# Nanobody design review: soluble cytochrome b562

Target, soluble cytochrome b562 from Vibrio: MLKKITILLLVMCFSPAWAHDDVQSSMRQIKKAFVDAAHSSSVEEMKGAMGRLDEIVSHLKQEEYQGDRGKTMKEGFQKLAVAIDQVKSELNQGNLQSAKDKLKAIDELRSEYHRKVR

Starting nanobody, numbered sequentially along the chain: EVQLLESGGGLVQAGDSLRLSCAASGRTSSILRIGWFRQAPGKEREFVAAIGWFVDVTYYADSVKGRFTISRDNAKNTVYLQMNSLKPEDTAIYYCAAEGVRGDGWGLDEEDYDYWGQGTQVTVSS

Folding the sequences together gives this model.
Amino acid sequence: MLKKITILLLVMCFSPAWAHDDVQSSMRQIKKAFVDAAHSSSVEEMKGAMGRLDEIVSHLKQEEYQGDRGKTMKEGFQKLAVAIDQVKSELNQGNLQSAKDKLKAIDELRSEYHRKVR
Amino acid sequence: EVQLLESGGGLVQAGDSLRLSCAASGRTSSILRIGWFRQAPGKEREFVAAIGWFVDVTYYADSVKGRFTISRDNAKNTVYLQMNSLKPEDTAIYYCAAEGVRGDGWGLDEEDYDYWGQGTQVTVSS
Repeated sequence: MLKKITILLLVMCFSPAWAHDDVQSSMRQIKKAFVDAAHSSSVEEMKGAMGRLDEIVSHLKQEEYQGDRGKTMKEGFQKLAVAIDQVKSELNQGNLQSAKDKLKAIDELRSEYHRKVR
Repeated sequence: EVQLLESGGGLVQAGDSLRLSCAASGRTSSILRIGWFRQAPGKEREFVAAIGWFVDVTYYADSVKGRFTISRDNAKNTVYLQMNSLKPEDTAIYYCAAEGVRGDGWGLDEEDYDYWGQGTQVTVSS
């Protein structure tokens, strides 16, 4: 327990810029996967894009973040994970257009939480 | 790679309506969101409204809510800003801007937009 927390604290102490670059790179990858999902012409193509999006967000959701800003970031990733699951549920039922309609919620969450953490 | 061309500006009287157009060309599949910004003389450029390129979601600055409406015509790759009940305070150069998939931006602030048009003048006389 304490050793895992110590390693995380050392990473956070070294630079907000260093941690910022990692998170910002992941945010760009989320944006690309979102656009790929929006452009998909088949359920299989959209499942691929949503799978990449889900993988990135699941990773970010599991990271430890510090302070009130970090708590807000974690809340945002948790809500984003739920919205991604709702899109995947439509895809598993073969409902391409309904899955695309649910991307609206993902766009709203990414805009809302970007503003809150700035 | 993405070009934006604004049109529809002009001189109108207070209370009039005006519709701006933002025609996108080039790699439009790279666009996530189109926004409108405005800059009055001697002031900072400010956000007005935005609309998702592929998803039907809109955002408005408080100063224009209820008066301005942003919309999209997919067949023409064009975004519109319908401006009703215009006031002299709405006088500005209006710019359309696009948030791209490869850019660092995520929000609605001016630095979140990667491509910019040259602007169109709107003048509202009292």

Every structure here was predicted, and every binding outcome was inferred from those predictions rather than measured.

## 1. G107K

The starting nanobody served as the first reference. Its Gly107, in CDR3, only grazed target His114 and was replaced with lysine. The mutant was predicted to bind worse, so glycine stayed. The model could not place the mutant on the target with confidence. A long, positive side chain may have been unwelcome beside a stretch of the target that already carried Arg110, Arg115 and Arg118.

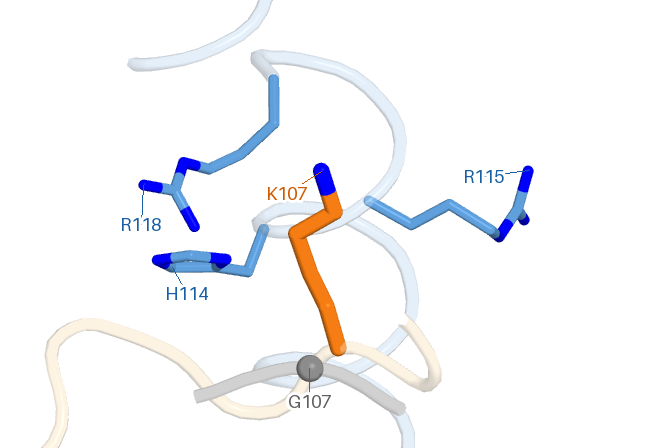
G107K near target His114, Arg115 and Arg118, with the old side chain in gray, the new one in orange and target residues in blue. These views use one predicted model apiece and draw its polar contacts as dashes; the text counts only contacts that most of the models share.

## 2. R102D

Binder Arg102, in CDR3, lay at the edge of contact with target Arg28, and aspartate reversed its charge. By the model, this mutant was far more likely to bind, and it became the reference. Asp102 still only brushed Arg28, forming no salt bridge, while binder Val57 lost its packing against target Lys104. Direct contacts therefore did not explain the gain. A plausible cause was longer-range electrostatics, with repulsion from the basic patch around target Arg28 and Lys31 giving way to attraction.

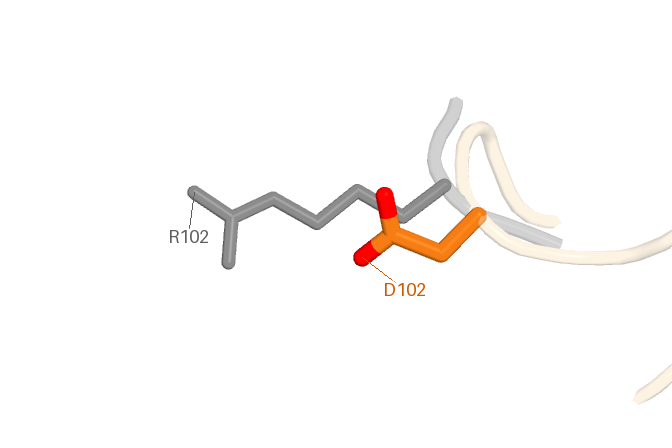
R102D, with no target residue near enough to be drawn.

## 3. D104P

Proline replaced Asp104, a CDR3 residue that formed a salt bridge with target Arg28. Predicted binding worsened, and the reference was unchanged. Pro104 made only glancing contact with target Arg28 and Lys31. The likely cost was the loss of a charge pair with little packing in return, although proline may also have constrained the loop.

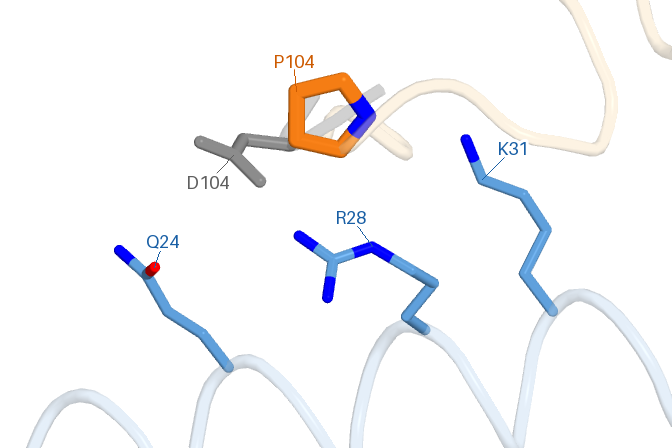
D104P with target Gln24, Arg28 and Lys31.

## 4. D102S

Binder Asp102, in marginal contact with target Arg28, was changed to serine. The model rated the mutant less likely to bind, and aspartate was retained. Ser102 had no consistent contact with the target. With aspartate favored over both a neutral and a positive residue, the negative charge itself probably helped at this position, even from a distance.

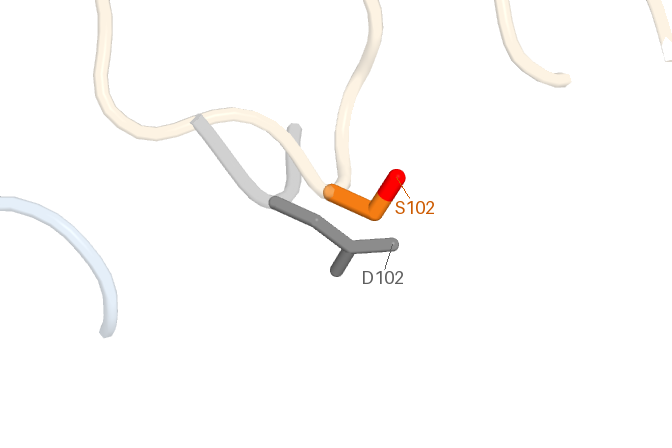
D102S, with no target residue within drawing range.

## 5. E99Y

Glu99, at the start of CDR3, formed salt bridges with target Lys31 and Arg110. With tyrosine in its place, the nanobody was predicted to bind far worse, and the substitution was dropped. No reliable pose emerged. Tyrosine removed a negative charge from between basic target side chains and introduced a bulky ring, and either change could have unsettled the interface.

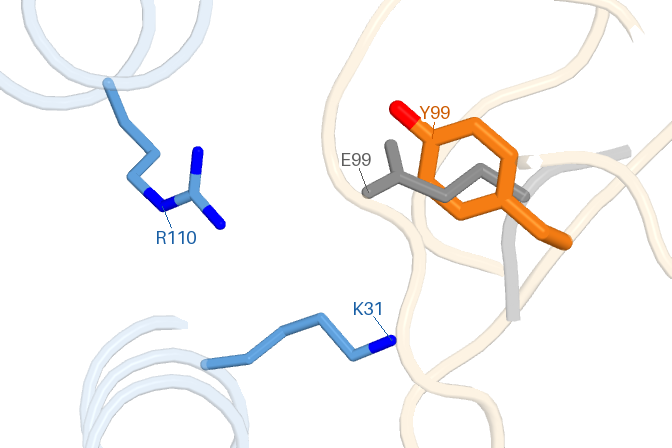
E99Y with target Lys31 and Arg110.

## 6. R33Y/F54L/D104P

This mutant altered each CDR. Arg33 in CDR1 formed a salt bridge with target Asp107 and a hydrogen bond to Ser111, but sat near the like charge of Arg110. Phe54 in CDR2 rested against target Val35, Ala38 and His39, and Asp104 in CDR3 paired with target Arg28. The combination was predicted to bind better and became the reference.

Tyr33 hydrogen-bonded to target Asp107 and Arg110 and lay against Asp107. Leu54 kept the partners of the phenylalanine, and Pro104 had no persistent contact. Elsewhere, binder Val57 regained target Lys104 and binder Trp106 reached target Phe34, while binder Leu32 lost target Lys31 and binder Glu99 lost its salt bridges. Relief of the repulsion at target Arg110 was a plausible benefit, but this mutant alone could not apportion credit. Since D104P had been unfavorable by itself, it may simply have been carried along.

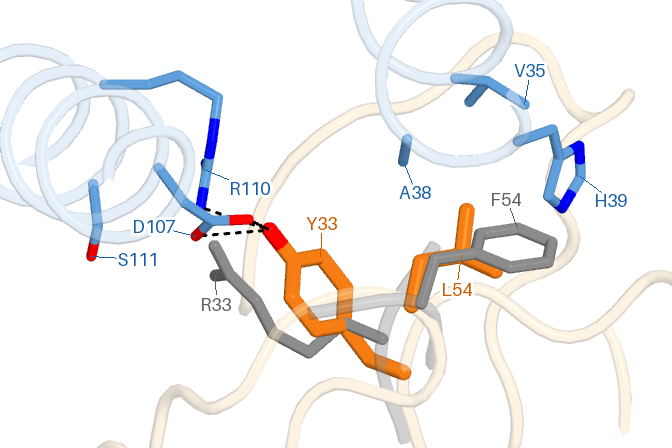
F54L and R33Y with target Val35, Ala38, His39, Asp107, Arg110 and Ser111.

## 7. E110P

The binder's Glu110, in CDR3, had no regular partner on the target and was replaced with proline. The mutant was more likely to bind, by the model, and was adopted as the reference. Pro110 had no regular partner either, so the contacts offered no explanation. Because proline restricts the backbone, it may have helped hold CDR3 in a suitable shape.

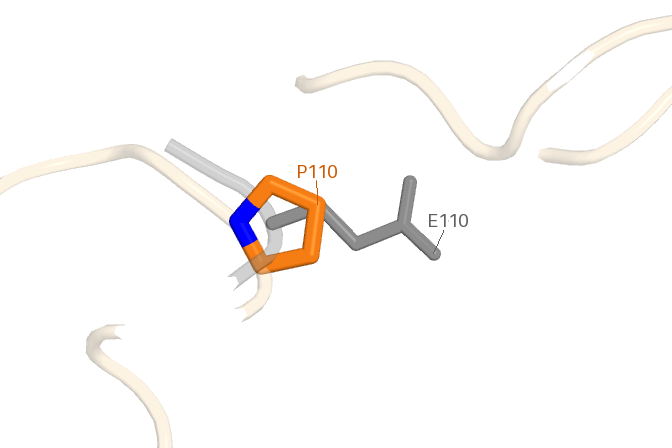
E110P, with no target residue close enough to appear.

## 8. W106E

Trp106 in CDR3 nestled against target Ile30, Lys31, Phe34 and Arg110, with a backbone hydrogen bond to Arg110. Substituting glutamate made predicted binding far worse, and tryptophan was kept. The model found no dependable pose for the mutant. Although an acid might seem suited to the nearby lysine and arginine, this site probably needed a broad ring to cover its hydrophobic residues and the nonpolar stems of those basic side chains.

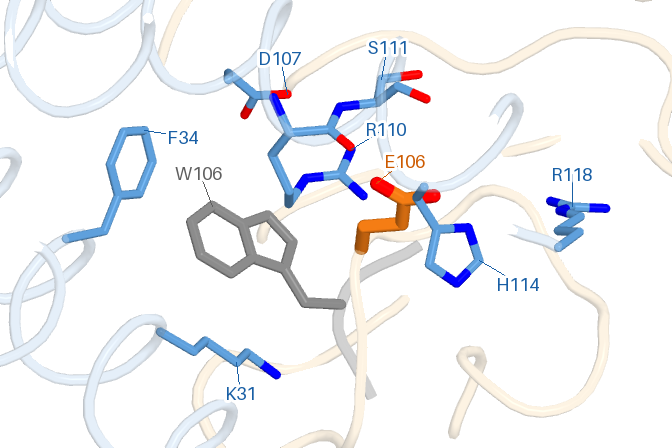
W106E laid onto the earlier design's pose, with target residues including Lys31, Phe34, Arg110 and His114.

## 9. Y33R

Binder Tyr33, hydrogen-bonded to target Asp107 and Arg110, was returned to the original arginine. The reversion was predicted to bind far worse and was not kept. Arg33 recovered the salt bridge with target Asp107 and the hydrogen bond to Ser111, but again sat close to Arg110. Among other shifts, binder Glu99 paired with target Lys31 again and binder Trp106 lost target Phe34. This single substitution isolated the value of tyrosine in this background. A neutral hydroxyl can both donate and accept hydrogen bonds, which likely suited the adjacent opposite charges better than arginine did.

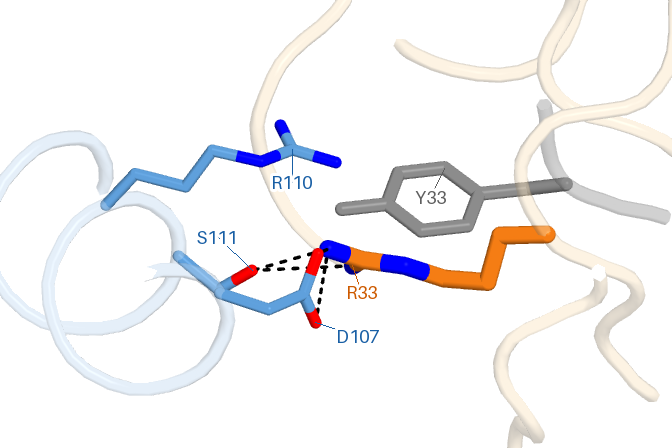
Y33R with target Asp107, Arg110 and Ser111.

## 10. V57H

Histidine replaced Val57, a CDR2 residue seated against target Lys104 and Asp107. By the model, the mutant was far less likely to bind, so valine remained. Its placement was too uncertain for new contacts to be assigned. The wider, polar ring may have fitted poorly where compact valine lay close to the target helix.

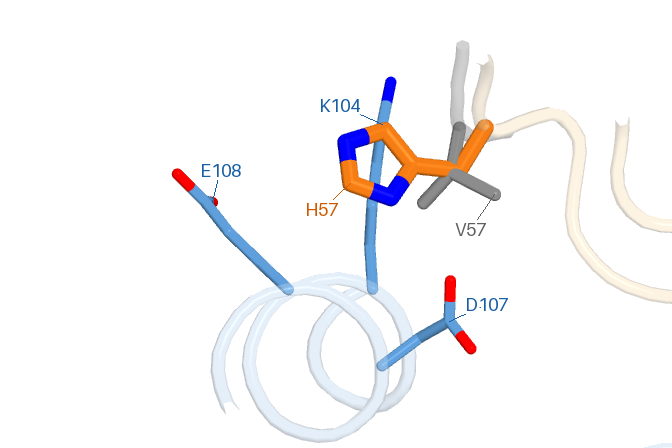
V57H with target Lys104, Asp107 and Glu108.

## 11. L54V

Leu54 in CDR2, which covered target Val35, Ala38 and His39, was shortened to valine. This mutant was predicted to bind worse, and the reference stood. Val54 kept Ala38 and His39 but no longer reached Val35. Nearby, binder Val55 traded target Asp107 for Lys104, and binder Leu32 regained target Lys31. Leucine's extra length probably allowed fuller burial of this largely nonpolar patch.

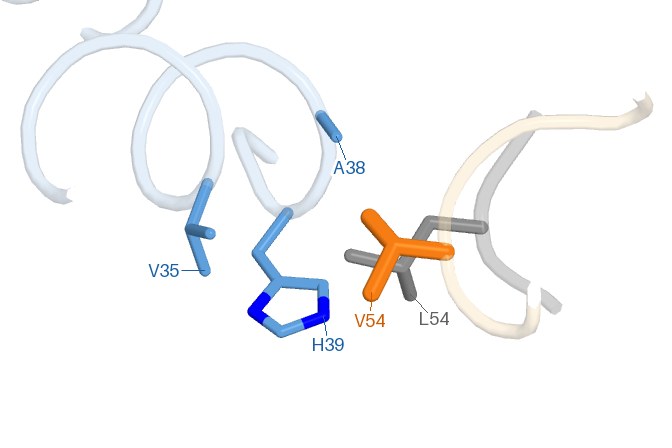
L54V with target Val35, Ala38 and His39.

## 12. L54Y/V101W/G107Y

Aromatic residues were introduced in CDR2 and CDR3 together. In the reference, binder Leu54 lay against target Val35, Ala38 and His39, binder Val101 also met Val35, and binder Gly107 skimmed target Arg110. Predicted binding was far worse, and none of the substitutions went forward. The mutant had no well-defined pose. Crowding was a reasonable guess, especially with enlarged side chains converging on Val35, but no single substitution could be blamed.

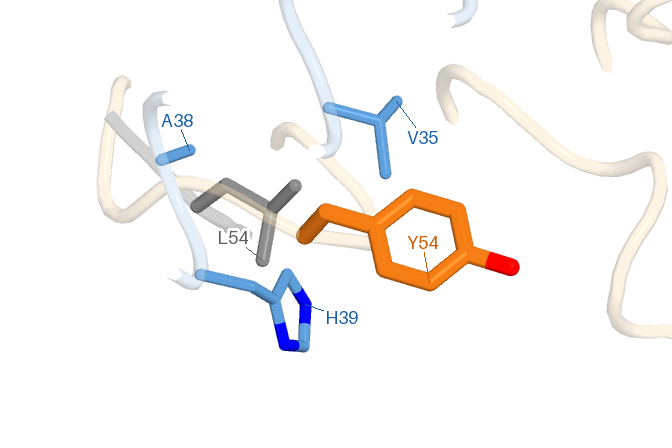
L54Y with target Val35, Ala38 and His39.

## 13. Y33I

Isoleucine replaced binder Tyr33, which leaned on target Asp107 and hydrogen-bonded to it and to Arg110. The model judged the mutant far less likely to bind, and tyrosine stayed. Ile33 made no lasting target contact, and gains elsewhere, including binder Trp106 against target Met27, did not compensate. Merely avoiding a positive charge at this position thus appeared insufficient: tyrosine's reach and hydrogen bonding probably mattered too.

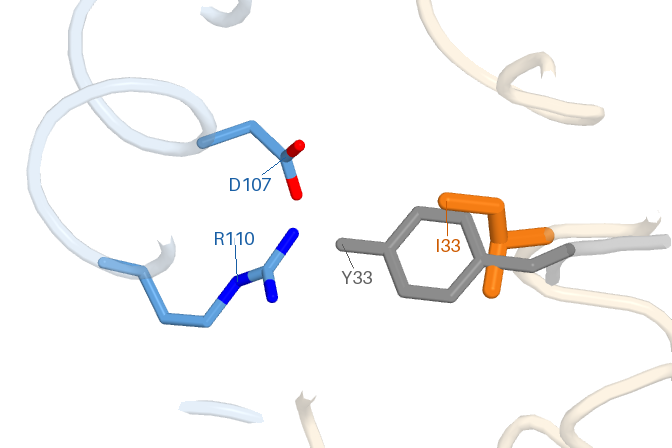
Y33I with target Asp107 and Arg110.

## 14. S29M/G103D/G105P

Ser29 in CDR1 lightly touched target His39, while Gly103 and Gly105 in CDR3 made backbone hydrogen bonds to target Lys31. Changing them to methionine, aspartate and proline, respectively, gave a mutant predicted to bind far worse, leaving the reference in place.

The new residues preserved those contacts. Binder Val55 shifted from target Asp107 to Lys104, and binder Glu99 regained its salt bridge with target Lys31, neither of which clearly explained the drop. Replacing the glycines may have strained the loop around Lys31, though the individual effects were not separated.

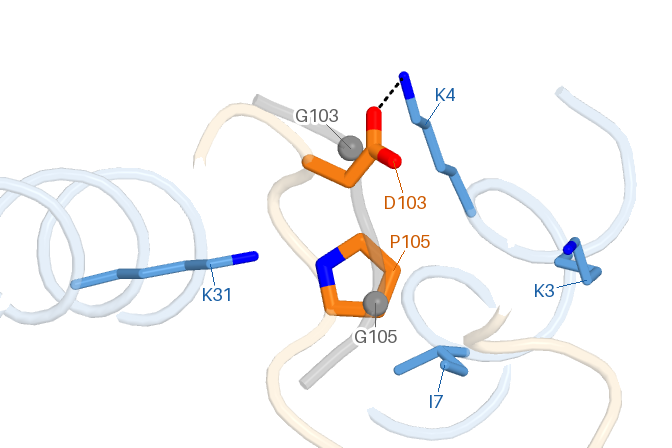
G105P and G103D, with the old binder laid onto the new pose and target Lys3, Lys4, Ile7 and Lys31 drawn.

## 15. V57Y

Binder Val57, in contact with target Lys104 and Asp107, was enlarged to tyrosine. The result was far less likely to bind, by the model, and was set aside. Tyr57 kept those partners and added a hydrogen bond to the backbone of Lys104. Other new contacts appeared, but binder Tyr33 lost its hydrogen bond to target Arg110, and binder Leu54 and Val55 lost target Ala38 and Phe34, respectively. As with histidine, the ring was probably too large, here shifting its neighbors away from more valuable interactions.

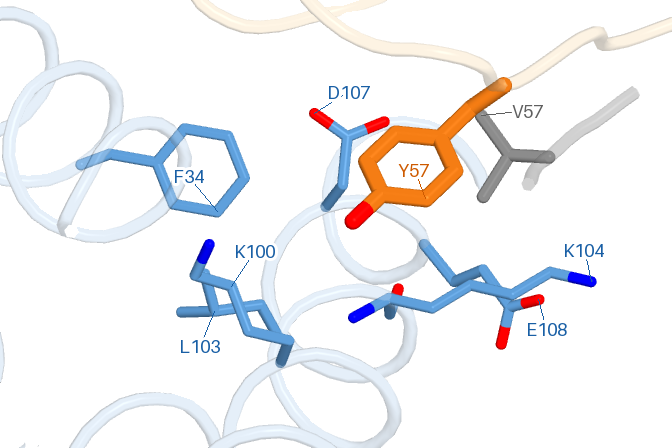
V57Y with target Phe34, Lys100, Leu103, Lys104, Asp107 and Glu108.

## 16. G105W

Gly105 in CDR3, with its backbone hydrogen bond to target Lys31, was replaced with tryptophan. The mutant was predicted to bind worse, and glycine was retained. Trp105 kept that bond and lay against target Gln24, and binder Glu99 again paired with target Lys31. These added contacts did not account for the decline. The loop may have preferred a backbone conformation that glycine adopts more easily than other residues.

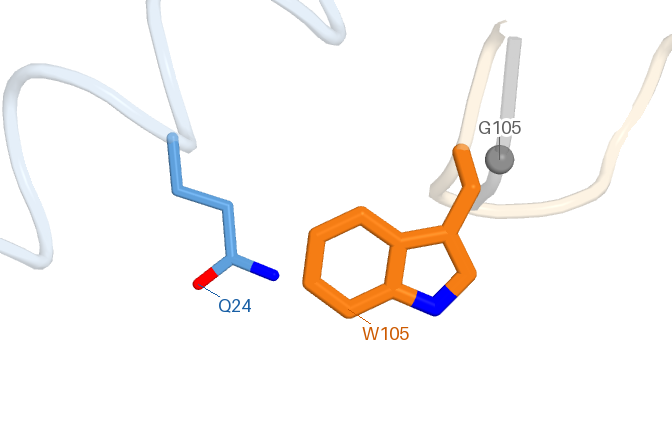
G105W with target Gln24.

## The final design and what the target favored

The best design was mutant 7, which carried R33Y/F54L/R102D/D104P/E110P. It had a confidently modelled interface and was predicted to bind far better than the starting nanobody.

Final sequence: EVQLLESGGGLVQAGDSLRLSCAASGRTSSILYIGWFRQAPGKEREFVAAIGWLVDVTYYADSVKGRFTISRDNAKNTVYLQMNSLKPEDTAIYYCAAEGVDGPGWGLDPEDYDYWGQGTQVTVSS

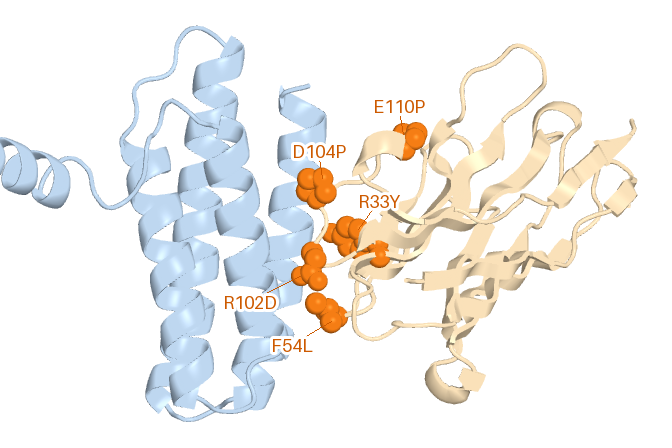
The whole final complex, with the target in pale blue, the binder in pale orange and side chains that differ from the start as orange spheres.

The predictions favored an interface built around binder Tyr33 and Trp106: a neutral, hydrogen-bonding ring spanning target Asp107 and Arg110, and a large aromatic surface against target Ile30, Lys31, Phe34 and Arg110. In CDR2 they favored closely fitted aliphatic side chains, with Leu54 long enough to reach target Val35 and Val57 small enough to sit against target Lys104 and Asp107. Binder Val55 on target Phe34 and Leu103, binder Tyr59 on target Asp107 and Ser111, and the salt bridge from binder Asp109 to target Arg118 also belonged to the final interface, but these positions were never varied.

In CDR3, the favored design kept Gly100, Gly103 and Gly105 for backbone hydrogen bonds to target Lys31, with Val101 against target Val35. The model also preferred an acid at binder position 102 and proline at 110, despite little or no direct contact. It disfavored rings at binder positions 57, 99 and 105, arginine or isoleucine at 33, an acid at 106, and positive charge at 102 or 107. Overall, the predictions favored matching the target's local charge and shape over adding bulk to gain contacts.